Fitting a nanobody to the charged face of a DUF4258 protein

A surface that mixes charged and nonpolar side chains sets a binder a difficult problem: covering the greasy parts takes water away from the charges beside them, which then need new partners. The site considered here, on a DUF4258 domain-containing protein from Planctomycetia, is of this kind. Its strands carry aliphatic and aromatic residues among acidic and basic ones, and an acidic loop lies alongside.

The target sequence is: MRHRFLWDDEPDIGNVDHIAEHGLTTDDVESAFEDIQKHTTSRSSGRPAIWGVTDDGRMIFVAYEVIDKDENLIYVHTAFEKESD

The starting nanobody is: QVKLEESGGGLVQAGGSLRLSCAASERISDNYIMAWFRQAPGAEREFVAVIIMRGSATYYADSVKGRFTISRDNAKVTVYLQMNNLKREDTAVYFCAVGRLGSDVTDVSNVDYWGQGTQVTVSS

The predicted pose of the binder on its target:
Amino acid sequence: MRHRFLWDDEPDIGNVDHIAEHGLTTDDVESAFEDIQKHTTSRSSGRPAIWGVTDDGRMIFVAYEVIDKDENLIYVHTAFEKESD
Amino acid sequence: QVKLEESGGGLVQAGGSLRLSCAASERISDNYIMAWFRQAPGAEREFVAVIIMRGSATYYADSVKGRFTISRDNAKVTVYLQMNNLKREDTAVYFCAVGRLGSDVTDVSNVDYWGQGTQVTVSS
Repeated sequence: MRHRFLWDDEPDIGNVDHIAEHGLTTDDVESAFEDIQKHTTSRSSGRPAIWGVTDDGRMIFVAYEVIDKDENLIYVHTAFEKESD
Repeated sequence: QVKLEESGGGLVQAGGSLRLSCAASERISDNYIMAWFRQAPGAEREFVAVIIMRGSATYYADSVKGRFTISRDNAKVTVYLQMNNLKREDTAVYFCAVGRLGSDVTDVSNVDYWGQGTQVTVSS
């Protein structure tokens, strides 16, 4: 079932700006949910999370909150690219 | 314990507007979601709208989308529901609700705190 996303583009406090601080767009995050590699949890908060691959091949971590389970609607808390060596 | 008190209900003609308020007994932290539910006579209580207190993201039931707007004050002690273009099927008792972020608060079983409700009656 496809995920639905609740994006908040309010400057500075919205989740769009939060992921943009890590160089990610909403399209990057949404595409990663179409290519999930692993379901996991955030170590710092216990939130549900994934590792997924964006359309341009980047591995990203996404932590999120469930807003409406029946509609598969989520609120992305944070997202960032896998650290490279 | 958080206490919630709704106000602003009343009788309004179809096509009219009302603004509901929900006052919390204390500031609602960013870990919570505030929501409005409603219950028509003989029906189950149903989700209307939710606002994520961390930011300004909102989500609406399909039946009210485009007509209702949920908002909050800067102090995060009051949540509002602006109801426009009211219809007879909007007649219900409206309840304020608080649940934790990360809970599916659109499900009544996940609500942590309820208000007492305020009656909205839409006449033809």

All structures and outcomes described here are computed, and none has been measured. Residues are numbered sequentially along each chain, without an antibody numbering scheme.

At the start, the binder's CDR2 lies against the target's L6, I67, L73 and Y75 and hydrogen bonds to its D8, E10, D68 and H77. CDR3 meets the target at E65, D68 and K69. Each round mutates the incumbent, the best binder so far, and is judged against it.

Round 1 makes D104E in CDR3, which is predicted to be damaging. The binder's D104 packs against the target's D68 and K69 and hydrogen bonds to the K69 backbone, despite the nearby negative charge of D68. With glutamate, the binder can no longer be placed with confidence. The charge is unchanged, so the extra methylene may carry the carboxylate past its backbone partner.

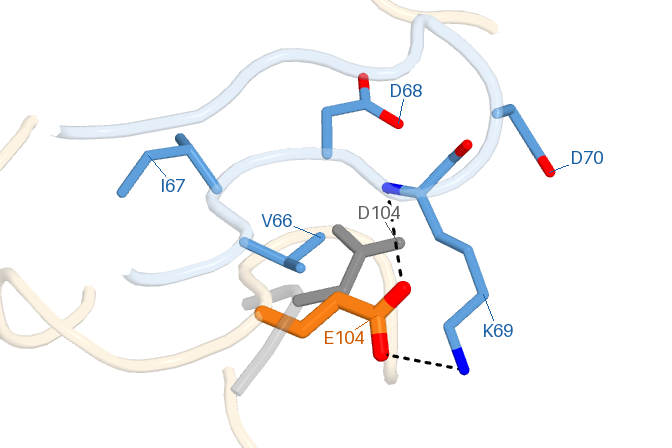
D104E beside the target's D68 and K69, with the old side chain in gray, the new one in orange and target residues in blue. Dashes in these pictures mark polar contacts in a single prediction; a bond that most other predictions lack is treated as absent in the text.

Round 2 combines G55K, A57L and S103K, and the set is predicted to be severely damaging. In the incumbent, A57 nestles against the target's L6, D8 and Y75 and makes a backbone hydrogen bond to D8. G55 only grazes the target's D8 and I13, as S103 does its V66. The variant has no reliable pose. Larger side chains may crowd CDR2, but no single mutation can be blamed.

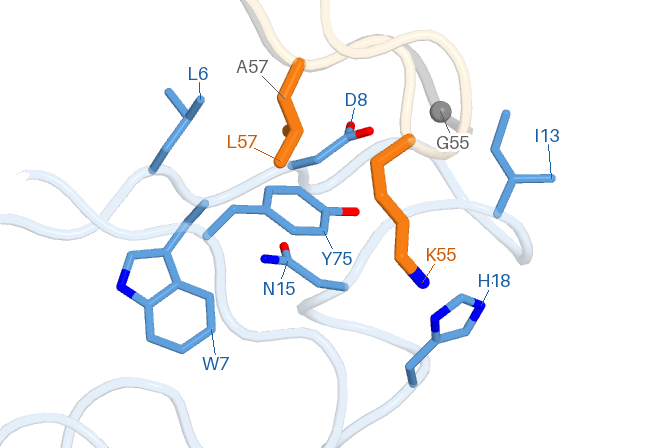
A57L and G55K near the target's L6, D8, I13 and Y75.

In round 3, A57M, Y59H and T106D are together predicted to be very damaging. The binder's Y59 hydrogen bonds to the target's D68 and packs against D68 and L73, while T106 also rests on D68. No dependable arrangement remains. Histidine shortens the reach of position 59, aspartate brings a like charge toward D68, and methionine enlarges the snug A57; any of these could contribute.

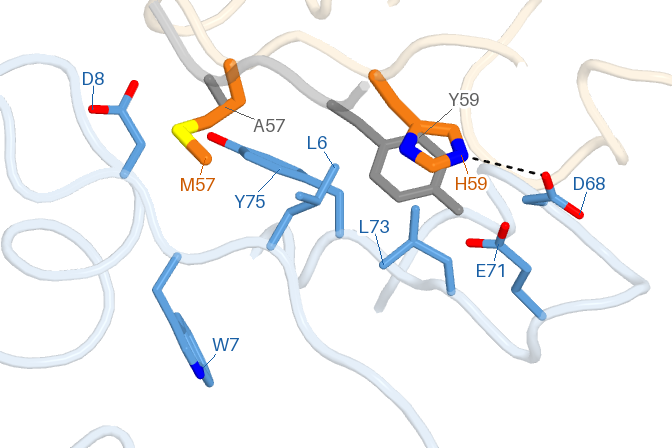
Y59H and A57M with the target's L6, D8, D68, L73 and Y75.

Round 4 tries I52V, R54D and D104Y, a combination predicted to be highly damaging. The binder's I52 covers the target's L6, I67 and Y75, and R54 hydrogen bonds to its H77. The mutations trim that nonpolar cover, reverse a charge and remove the carboxylate near the target's K69. The position of the variant is too uncertain to separate these effects.

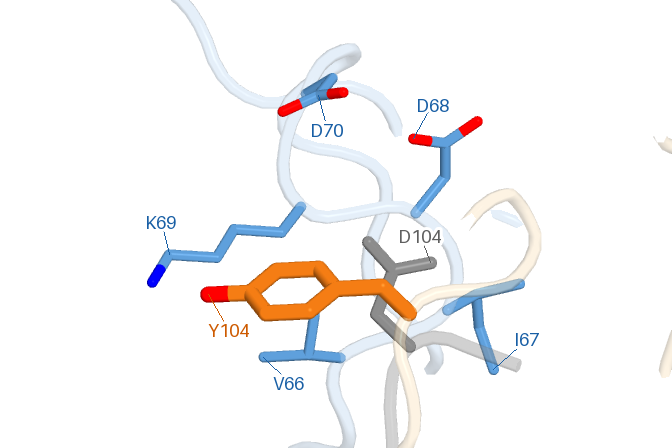
D104Y beside the target's D68 and K69.

The mutations of round 5, S56V, Y59F and V105M, are predicted to be strongly damaging. The binder's S56 hydrogen bonds to the target's D8 and E10, and V105 lightly touches its I67. The new complex is not confidently modelled. Positions 56 and 59 both lose a hydroxyl facing acidic residues, a plausible cost, though the longer methionine may also matter.

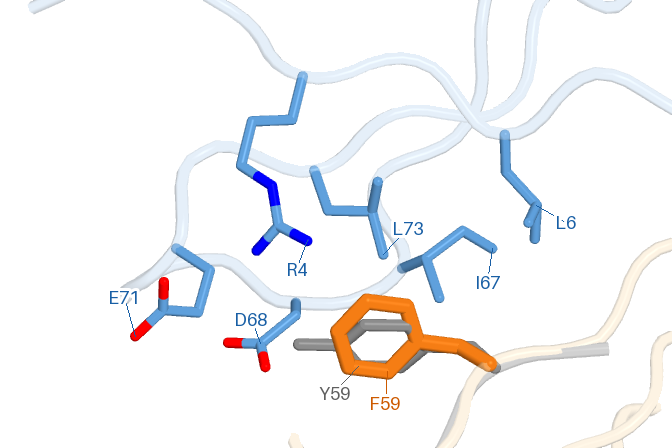
Y59F near the target's I67, D68 and L73.

Round 6 brings V50G, G55S and G102S, and is predicted to be severely damaging. All three original residues make only glancing contact with the target: V50 with I67, G55 with D8 and I13, and G102 with E65 and V66. Such contacts do not explain why the pose becomes unreliable. Adding or removing glycine alters backbone freedom, so the cause may lie in loop shape.

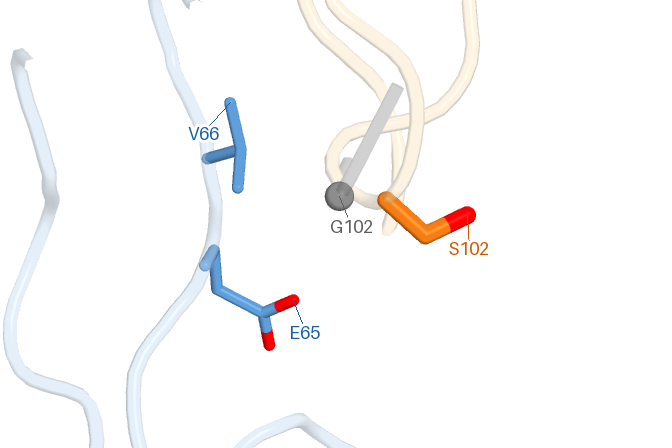
G102S next to the target's E65 and V66.

For round 7, the combination of I52F, G102S and T106P is predicted to be very damaging. Again no trustworthy pose emerges. Phenylalanine may be too large for the space I52 fills against the target's L6, I67 and Y75. Proline removes a backbone NH and constrains CDR3 where T106 meets the target's D68. The starting design remains the incumbent.

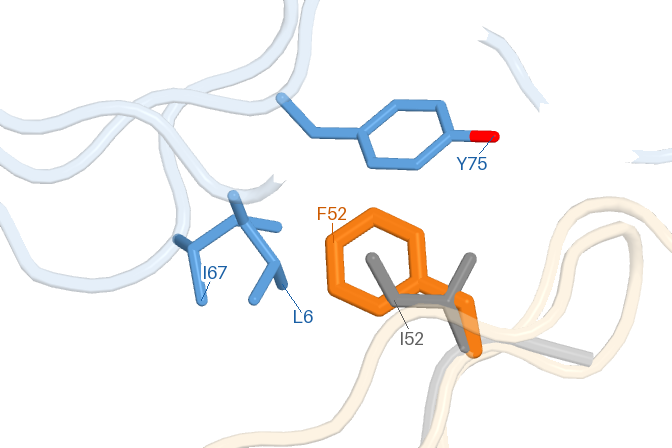
I52F against the target's L6, I67 and Y75.

Round 8 makes R54E alone, which is predicted to be advantageous. Arginine offered a hydrogen bond to the target's H77. Glutamate also bonds to H77, and it adds packing against the target's Y75 and a salt bridge with its R47. These gains apparently outweigh a close approach to the target's acidic E65, showing that a site rich in acids can still locally favor another. This variant becomes the incumbent.

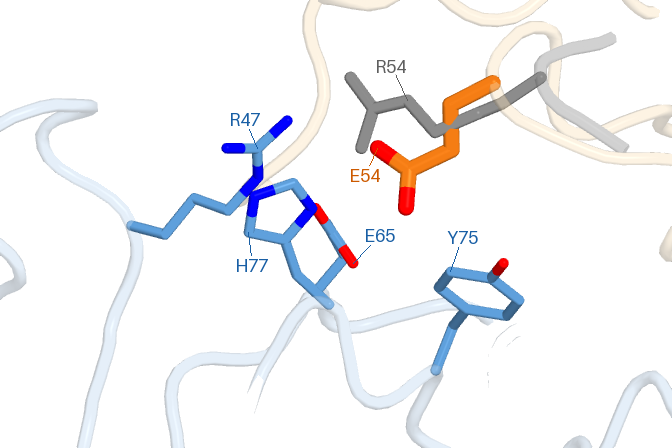
R54E among the target's R47, E65, Y75 and H77.

In round 9, L101E is predicted to be damaging. The binder's leucine packs against the target's E65. Glutamate keeps that contact and forms a salt bridge with the target's R47, but it also sets its charge beside E65. With the binder's E54 already in this neighborhood, the added repulsion and the cost of shedding water probably exceed what the salt bridge returns.

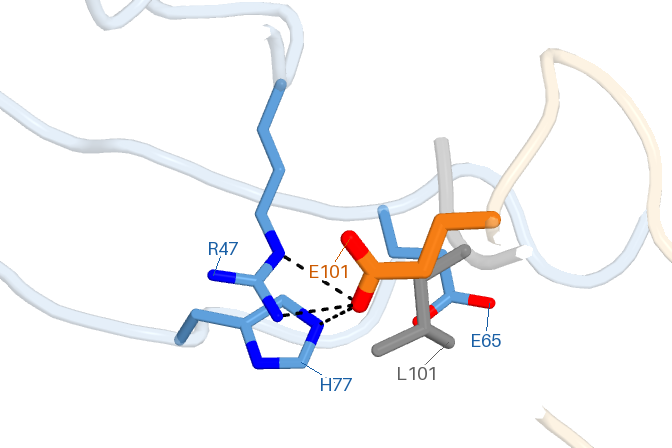
L101E with the target's R47, E65 and H77.

Round 10 pairs S56Y with G102S, and the pair is predicted to be tolerated, with no real change. Tyrosine gives up serine's side-chain hydrogen bond to the target's D8, keeps the backbone bond, and packs against the target's E10 and I13. S102 only brushes the target's E65. Elsewhere, the binder's I52 gains packing on the target's I67 and E54 bonds to its Y75, while the binder's K65 nears the like-charged target R4. Gains and losses seem to cancel, and the incumbent stays.

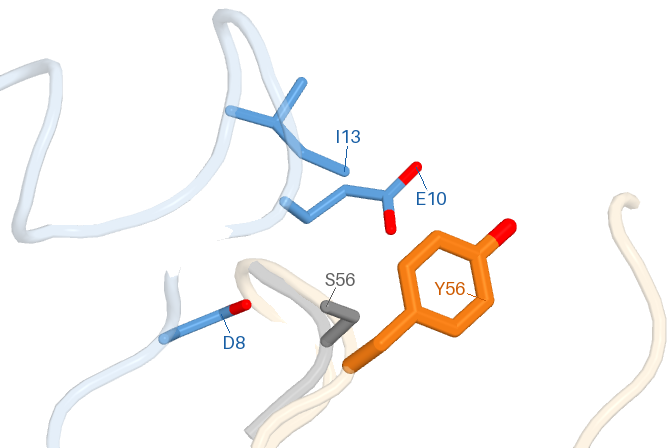
S56Y by the target's D8, E10 and I13.

S103N, in round 11, is predicted to be tolerated, leaving the design about level. Serine skims the target's V66, and asparagine skims both E65 and V66. The neighboring binder residue G102 gains a backbone hydrogen bond to E65, without evident benefit. The mutation is not carried forward.

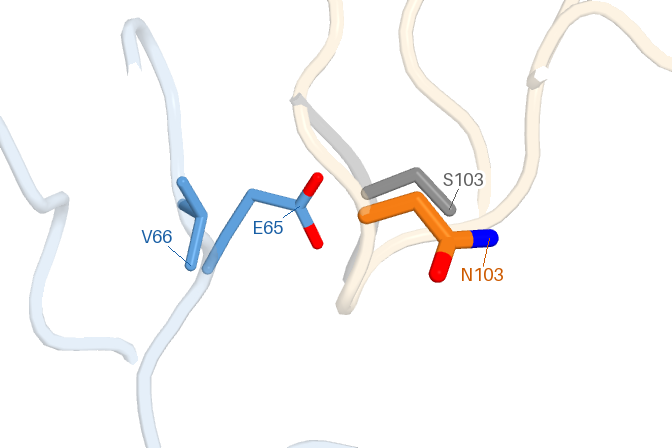
S103N near the target's E65 and V66.

Round 12 introduces I52N and G55A, which are predicted to be highly damaging. In this incumbent, I52 packs on the target's Y75, and G55 sits at the edge of its D8 and I13. The variant finds no convincing placement. Asparagine puts a polar amide on a nonpolar patch, and alanine may restrict a turn that relies on glycine, but the two effects cannot be distinguished.

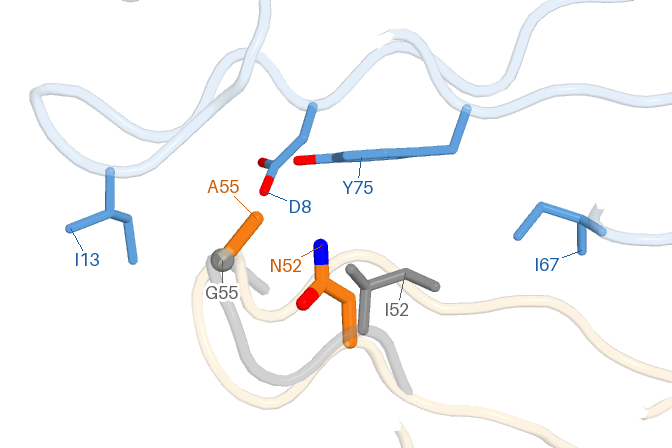
I52N and G55A with the target's D8, I13, I67 and Y75.

Round 13 combines I33Y, L101F and S103R, and the result is predicted to be advantageous. Position 33, in CDR1, has no persistent target contact before or after. F101 packs on the target's E65 as leucine did, and R103, like serine, hardly reaches its V66. The new contact is a hydrogen bond between the backbones of the binder's V105 and the target's V66. CDR3 may be seated better along that strand, though the credit cannot be divided. All three mutations enter the incumbent.

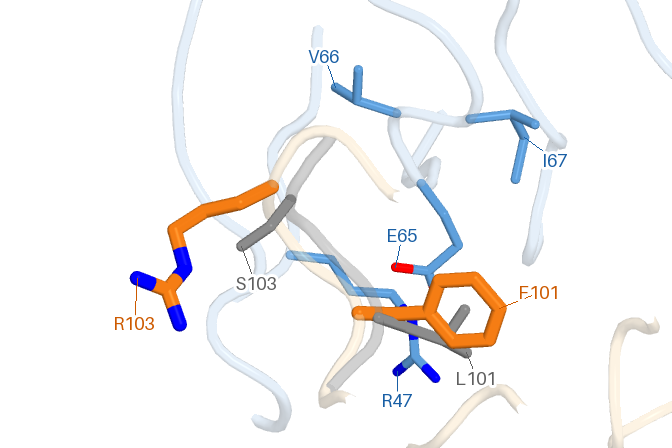
L101F and S103R near the target's R47, E65, V66 and I67.

In round 14, E54R, F101L and V105F are predicted to be strongly damaging. The first two restore starting residues, giving up the glutamate that pairs with the target's R47 and bonds to its Y75 and H77, along with the ring against its E65. The third enlarges a valine that packs on the target's I67 and makes backbone bonds with V66 and I67. The pose becomes uncertain. Round 8 suggests that losing E54 is part of the cost.

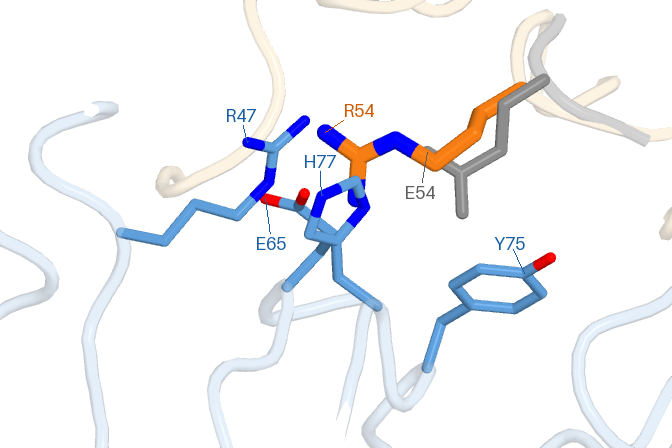
E54R among the target's R47, E65, Y75 and H77.

Round 15 makes R103K and V108P, together predicted to be advantageous. Lysine touches the target's V66 as lightly as arginine did, and position 108 makes no lasting target contact with either residue. The binder's E54 gains packing against the target's H77. Proline might stiffen CDR3 in a useful shape, but the contacts at the mutated positions do not explain the gain. Both mutations are kept.

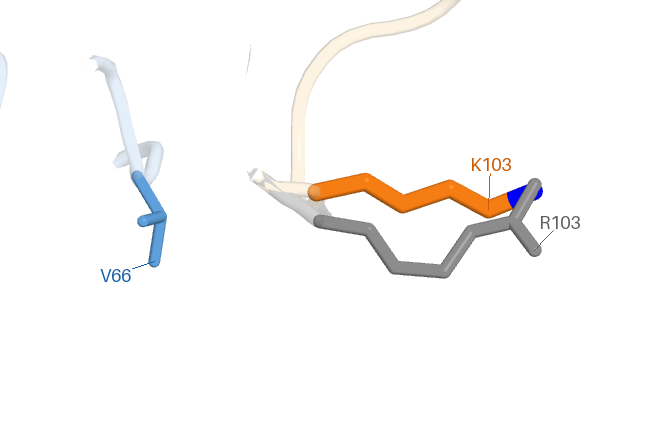
R103K beside the target's V66.

Round 16 tests N31T with E54L, a pair predicted to be severely damaging. In the incumbent, N31 of CDR1 hydrogen bonds to the target's R47, while E54 packs on its Y75 and H77 and hydrogen bonds to H77. Threonine scarcely reaches R47, and leucine scarcely reaches H77. Removing the charge beside the target's E65 evidently does not compensate for losing these polar contacts, although each mutation's share is unknown.

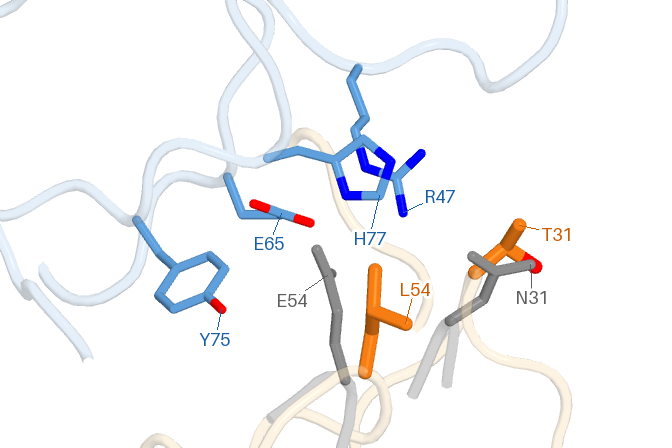
E54L and N31T with the target's R47, E65, Y75 and H77.

The best design is therefore that of round 15, which carries I33Y, R54E, L101F, S103K and V108P. It is predicted to be far better than the start, with moderate confidence in the modelled interface.

Its sequence is: QVKLEESGGGLVQAGGSLRLSCAASERISDNYYMAWFRQAPGAEREFVAVIIMEGSATYYADSVKGRFTISRDNAKVTVYLQMNNLKREDTAVYFCAVGRFGKDVTDPSNVDYWGQGTQVTVSS

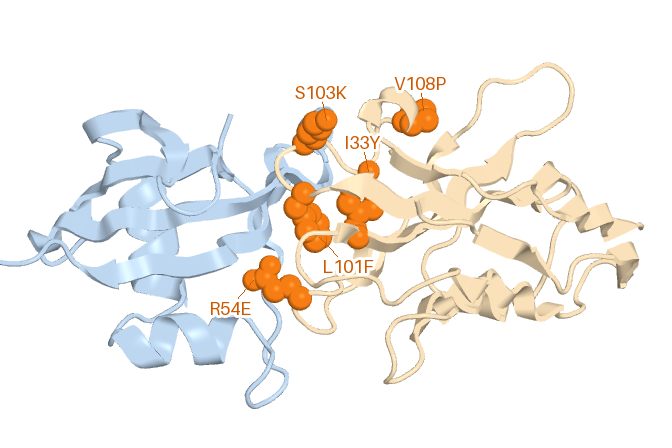
The final complex, with the target in pale blue, the binder in pale orange and side chains that differ from the start as orange spheres.

In CDR2, the predictions favor glutamate at binder position 54, against the target's Y75 and H77. This is the only gain traced to a single mutation. In the final model, the hydrogen bond to the target's R47 comes from the binder's N31. The best design also keeps isoleucine at 52 and a small alanine at 57 over the target's nonpolar patch, glycine at 55, and tyrosine at 59 to bond with the target's D68. Replacements at these four positions fared badly, though always in combination with others. Position 56 appears more permissive, with serine or tyrosine keeping a backbone bond to the target's D8.

In CDR3, the predictions favor a nonpolar residue at 101 against the target's E65, the short aspartate at 104 for the target's K69 backbone, and V105 and T106 pairing with the target's strand backbone at V66 and I67. Position 103 accepts several polar side chains. The changes to avoid are an acid at 101, a longer acid at 104 and, less certainly, added bulk at 52, 57 or 105 or the combined loss of the polar contacts at 31 and 54.